The target is a DUF1636 domain-containing protein from Alphaproteobacteria.

Target sequence: MHTTLSICITCGMKQRDEQGNKLPNPESEKLAAATTTLLADTDIKVRLVRCISICDTPIAWALQHPQKHTSSFAPATTAEDLAATARAYHASPASKLPKKDMPPAIAPTIISRIPPTE

Starting nanobody, numbered sequentially along the chain: QVQLVESGGGLVQAGGSLRLSCGASGTSGRILNDGWYRQASGKQRELVASIDSDGRTLYADSVKGRFTISRDNAKNTVYLQMNSLKPEDTAVYYCKAYIFEYYPTYDYWGQGTQVTVSS

Predicted structure:
């Protein structure tokens, strides 16, 4: 079982291709690259995903683990804050990461914390 | 198909140097991050060094000051310069690339190259 950090690729984009799909946000790509580098010594999986429906406050991101609350956030702050939050989430024995264990800039950005289904 | 090919491994005396290369082919996507990992016999694969497209790096403590990761964006090639090699550096070295081609992004791994450091 592993922790996944998902970053929205389409968040904040208004431009569309000829099929009507939103173009990728270059800032999401940079954030994912930097966050991946900062977490390279862990088995935390960083991925880019299409819209998670929090598009008005770019960039949206989320942490997931099968046995923990799925936590979503917007806006993203720094790769350092995202990585630190992911490490704390991954290492925590708690299903819901206490706000005191987050970087100060992250706790105000919490959008949702959804209990695991199992 | 994305393929990563490592080269530059081999046998070297302690205190020596090697330079590993990893070339990426079969992709039209953007490589967002590259890494070198190693697996010694009977141990789990561990990070050696990682670099993103803006040059941000992360090194394992055991290699800081001795190893340098770099990349040539024009050639889609990542390098690991290994200096002051120790017998403890003996392992199979794997390159990894985090590539955005389409949706979603995935990690790709090379097949590995053996590095053996004799005392």

All structures and all effects of sequence changes described here are computed predictions, not measurements.

## Mutant 1: Y98L + P104Y + T105S

In the binder's CDR3, Y98 rests on target A32 and T36, P104 grazes target L48, and T105 hydrogen-bonds to L48's backbone. Is this mutant a weaker or stronger partner?

Result: Apparently neither, by prediction, so the parent stays. S105 keeps the hydrogen bond, L98 loses target A32, and Y104 only brushes the surface.

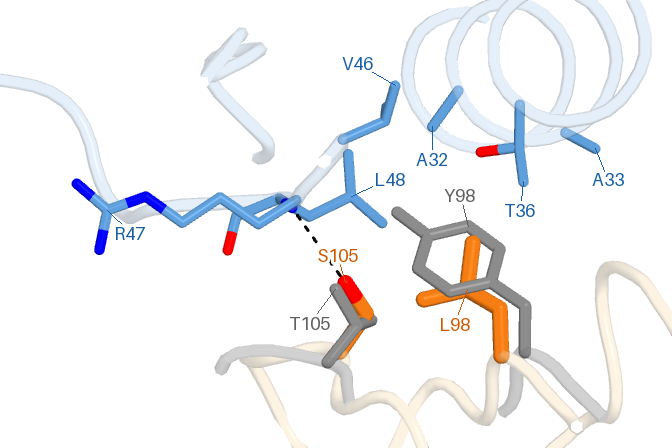
Y98L and T105S near target T36 and L48, with old side chains gray, new ones orange and target residues blue. These views use one predicted model apiece and draw its polar contacts as dashes; the discussion ignores those that don't recur across predictions.

## Mutant 2: R30I + I51L + Y98I

Besides replacing Y98, this changes CDR1's R30, which salt-bridges target E29, and CDR2's I51, which skims target T37. Is it likely to hurt the interaction?

Result: Yes, it is predicted to hurt, and no reliable pose emerges. Losing the charge pair or the aromatic ring could be responsible.

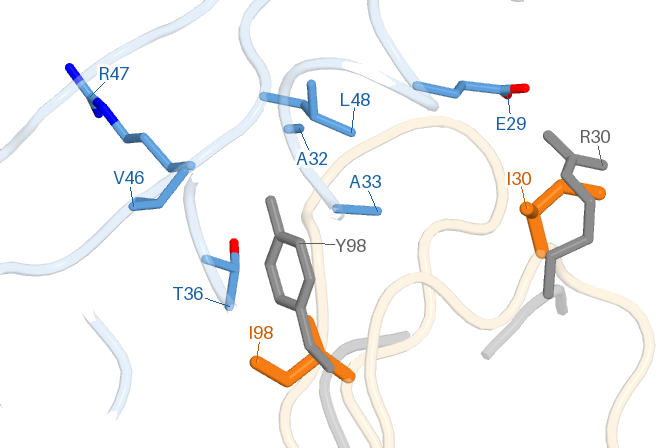
Y98I and R30I with target E29, A32 and T36.

## Mutant 3: D52Y

CDR2's D52 lies against target A33 and makes a backbone hydrogen bond with target T37. True or false: the mutant binds less tightly than the parent.

Result: True, predicted binding is weaker, and the placement is uncertain. Tyrosine may be too bulky so close to the helix.

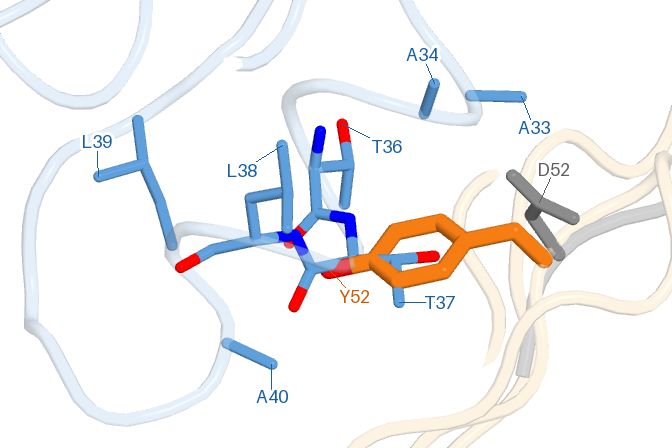
D52Y laid onto the parent's pose beside target A33 and T37.

## Mutant 4: N33A + P104Y + T105S

CDR1's N33 touches target T36 and hydrogen-bonds to target T37, while P104 and T105 sit by target L48. Is the mutant a weaker or stronger partner?

Result: Much stronger, the prediction suggests, and it becomes the parent. Y104 meets target V49, S105 keeps its hydrogen bond, and binder S50 gains one to target T37's backbone. Alanine hardly touches the helix and may let the binder settle closer, but no edit is tested alone.

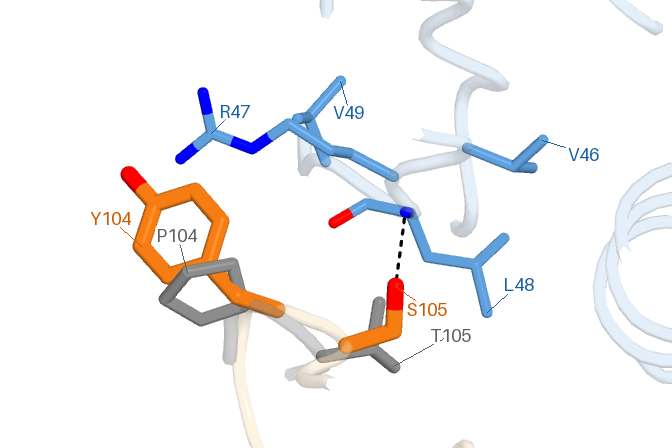
T105S and P104Y along target V46 to V49.

## Mutant 5: Y98L

Binder Y98 now contacts target A32, T36 and V46 and hydrogen-bonds to V46's backbone. Is leucine likely to hurt?

Result: Yes, predicted binding falls sharply, with no dependable pose. Leucine lacks tyrosine's reach and hydroxyl. Mutant 1 tolerated it, perhaps because the starting design has no bond to V46 to lose.

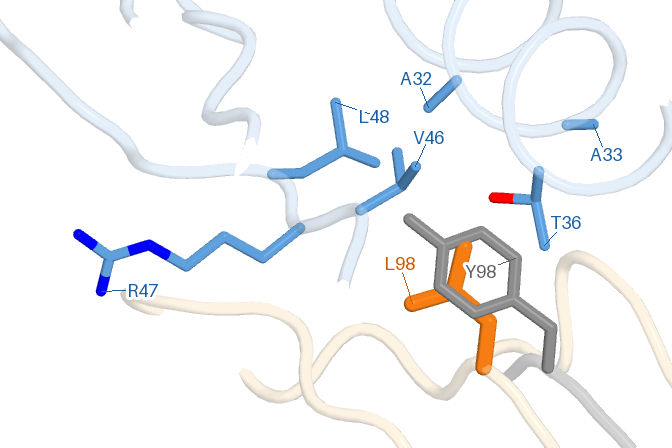
Y98L near target A32, T36 and V46.

## Mutant 6: S53I

CDR2's S53 only brushes target A33. True or false: the mutant binds less tightly.

Result: False; it is predicted to bind more tightly and becomes the parent. I53 makes no lasting target contact, though binder Y103 gains target T10. The contacts do not clearly explain the improvement.

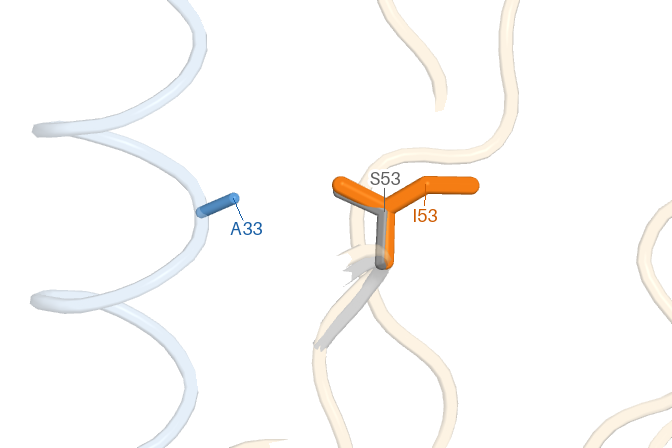
S53I beside target A33.

## Mutant 7: Y98I

Isoleucine replaces the binder tyrosine that spans target A32, T36 and V46. Is this a weaker or stronger partner?

Result: Far weaker in the model, which cannot place it confidently. As with leucine, a greasy side chain alone seems unable to bridge helix and strand.

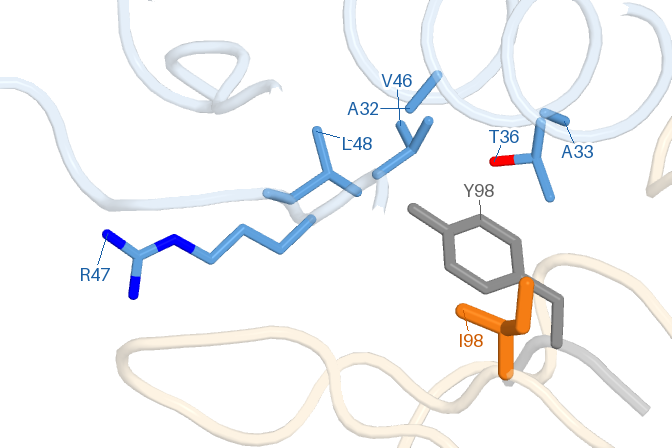
Y98I with target A32, T36 and V46.

## Mutant 8: D54K

CDR2's D54 sits at the edge of the interface, just touching target K30. Is lysine likely to hurt?

Result: Yes, the predicted loss is large, and the pose is unresolved. Two neighboring lysines probably repel.

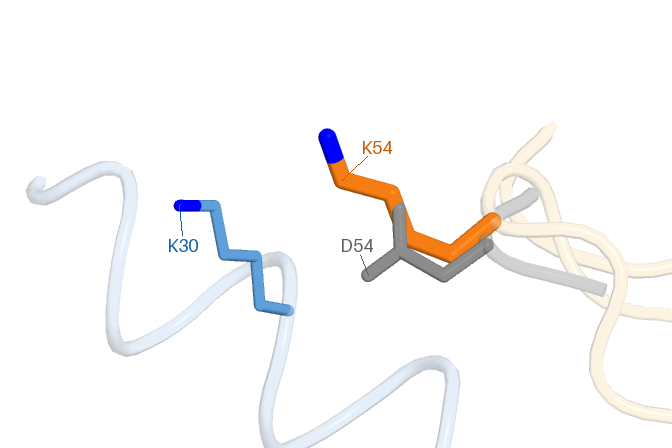
D54K beside target K30.

## Mutant 9: R30I + Y98K + F100E

Binder R30 pairs with target E29, Y98 bonds to target V46, and CDR3's F100 nestles among target I9, P24, E29 and L48. True or false: the mutant binds less tightly.

Result: True, predicted binding is far weaker, with no trustworthy pose. The edits remove a salt bridge and put charges into largely nonpolar sites, one beside the acidic E29. Any could contribute.

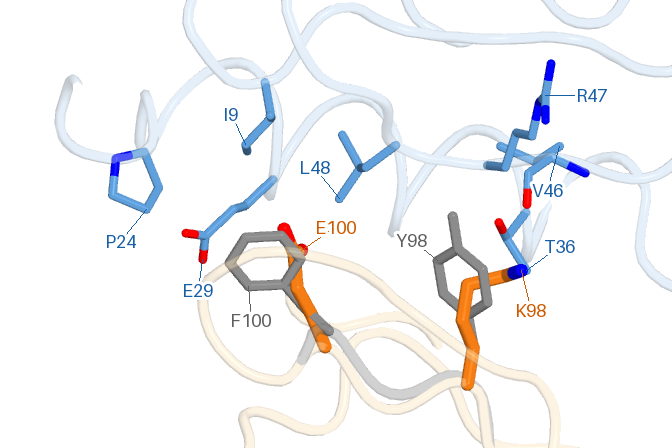
Y98K and F100E laid onto the parent's pose near target I9, E29 and V46.

## Mutant 10: S50N

CDR2's S50 hydrogen-bonds to the backbone of target T37. Does asparagine make a weaker or stronger partner?

Result: Weaker, as modelled. N50 bonds to T37 itself and touches target A40, but binder F100 loses target E29, and Y103 loses target I9 and T10. The larger side chain may nudge CDR3 out of place.

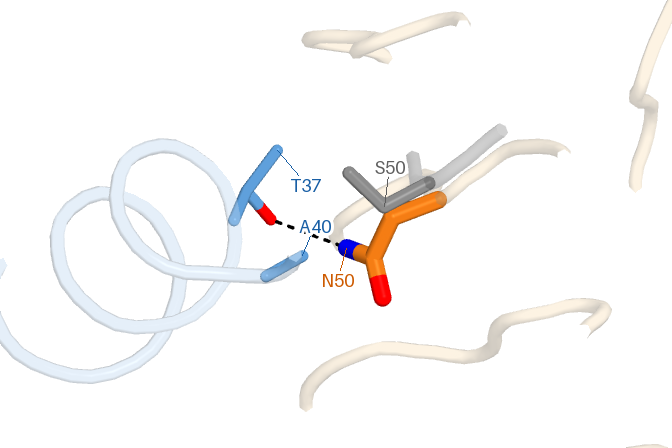
S50N with target T37 and A40.

## Mutant 11: D54E

This lengthens the binder's acidic side chain that grazes target K30. Is it likely to hurt?

Result: No, predicted binding stays about the same, and the parent is kept. E54 forms a salt bridge with K30, perhaps too exposed to add much. Alongside D54K, this suggests that avoiding positive charge matters most here.

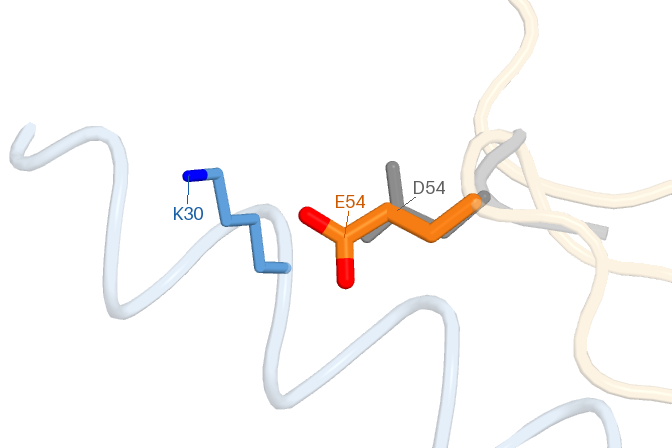
D54E beside target K30.

## Mutant 12: S105G

Binder S105 lies against target L48 and hydrogen-bonds to its backbone. True or false: the mutant binds less tightly.

Result: True, predicted binding drops steeply, and no firm pose is found. Glycine lacks the hydroxyl that serine and threonine share, and may also loosen the loop.

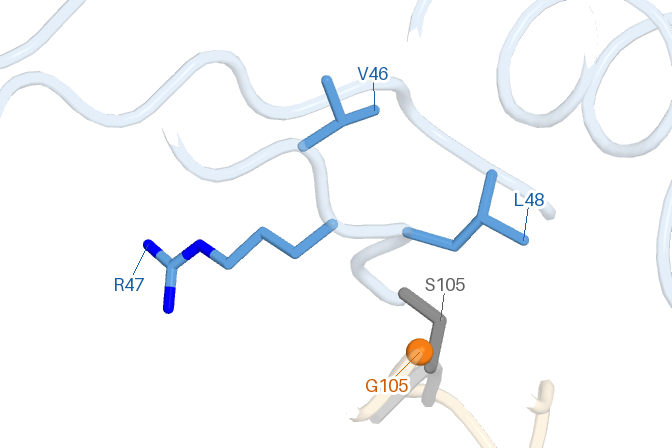
S105G by target V46, R47 and L48.

## Mutant 13: Y103H

CDR3's Y103 contacts target I9, T10, N21, K22, P24 and R50 and hydrogen-bonds to K22's backbone. Is the mutant a weaker or stronger partner?

Result: Weaker, by prediction. H103 retains only R50, and binder F100 slips off target E29. Histidine seems too short to fill this space between the target's loops.

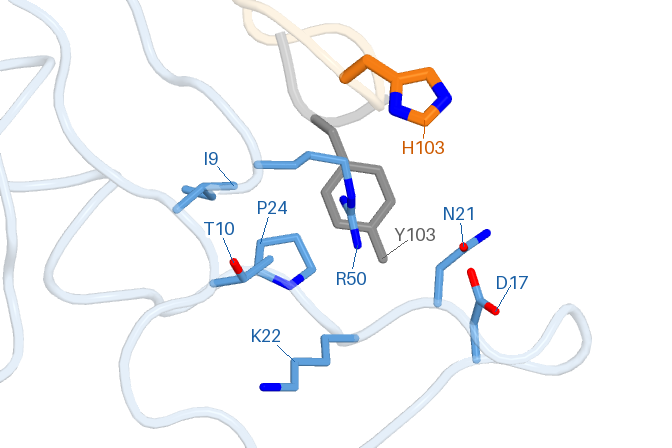
Y103H among target I9, T10, K22 and R50.

## Mutant 14: R56N

CDR2's R56 lies across target A34 and L38 and salt-bridges target E80. Is asparagine likely to hurt?

Result: Yes, it is predicted to hurt greatly, leaving the pose uncertain. Short and neutral, asparagine probably replaces neither the packing nor the charge pair.

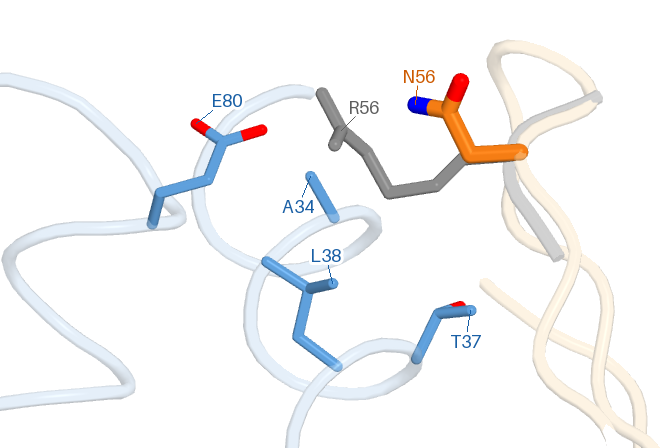
R56N laid onto the parent's pose near target A34, L38 and E80.

## Mutant 15: F100L

Binder F100 sits against target I9, P24, E29 and L48. True or false: the mutant binds less tightly.

Result: False; predicted binding tightens, and this becomes the parent. L100 keeps I9 and E29 but gives up P24 and L48, while binder Y103 stops packing against target K22. Leucine may fit more comfortably, though lost contacts do not explain a gain.

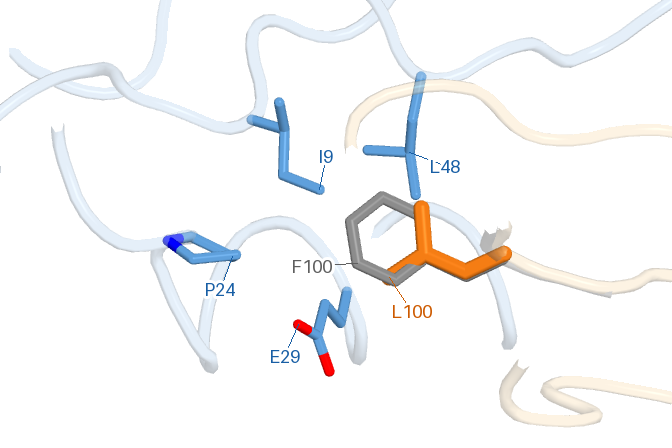
F100L among target I9, P24, E29 and L48.

## Mutant 16: D52L + Y103N + S105T

Binder D52 meets target A33, A34 and T37, Y103 reaches into the target's loops, and S105 bonds to target L48. Is the mutant a weaker or stronger partner?

Result: Much weaker, the model indicates. L52 still touches the helix but loses the T37 hydrogen bond, N103 bonds only to target R50, and T105 keeps serine's contacts. Binder Y37 also loses its bond to target A40. Shrinking Y103 is a plausible cause, given mutant 13, but D52L may contribute.

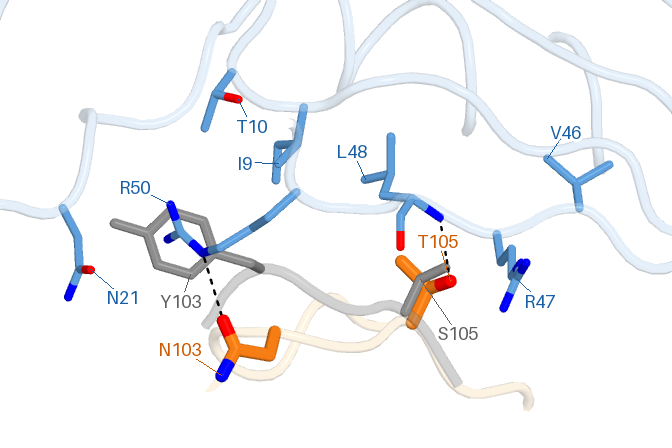
Y103N and S105T near target I9, L48 and R50.

## What this target wants

The best design carries N33A + S53I + F100L + P104Y + T105S and is predicted to bind far better than the starting nanobody.

Final sequence: QVQLVESGGGLVQAGGSLRLSCGASGTSGRILADGWYRQASGKQRELVASIDIDGRTLYADSVKGRFTISRDNAKNTVYLQMNSLKPEDTAVYYCKAYILEYYYSYDYWGQGTQVTVSS

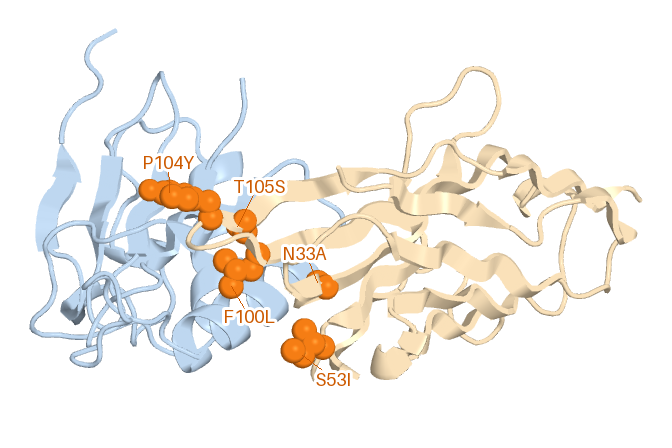
The final complex, target pale blue and binder pale orange, with side chains that differ from the start as orange spheres.

In CDR3, the predictions favor tyrosine at 98 to link the target's helix to V46, tyrosine at 103 to fill the space near target I9 and K22, and a small hydroxyl side chain at 105 facing target L48. Leucine is preferred to phenylalanine at 100.

In CDR2, they favor serine at 50 and aspartate at 52 against target T37, isoleucine at 53, an acid at 54 near target K30, and arginine at 56 for target E80. Binder R30 pairs with target E29 and framework Y37 bonds to target A40, though neither is tested alone. Likewise, binder A33 and Y104 are supported only as part of a combination.

The predictions disfavor aliphatic replacements at 98, smaller residues at 103, glycine at 105, added bulk at 50 or 52, lysine at 54 and asparagine at 56.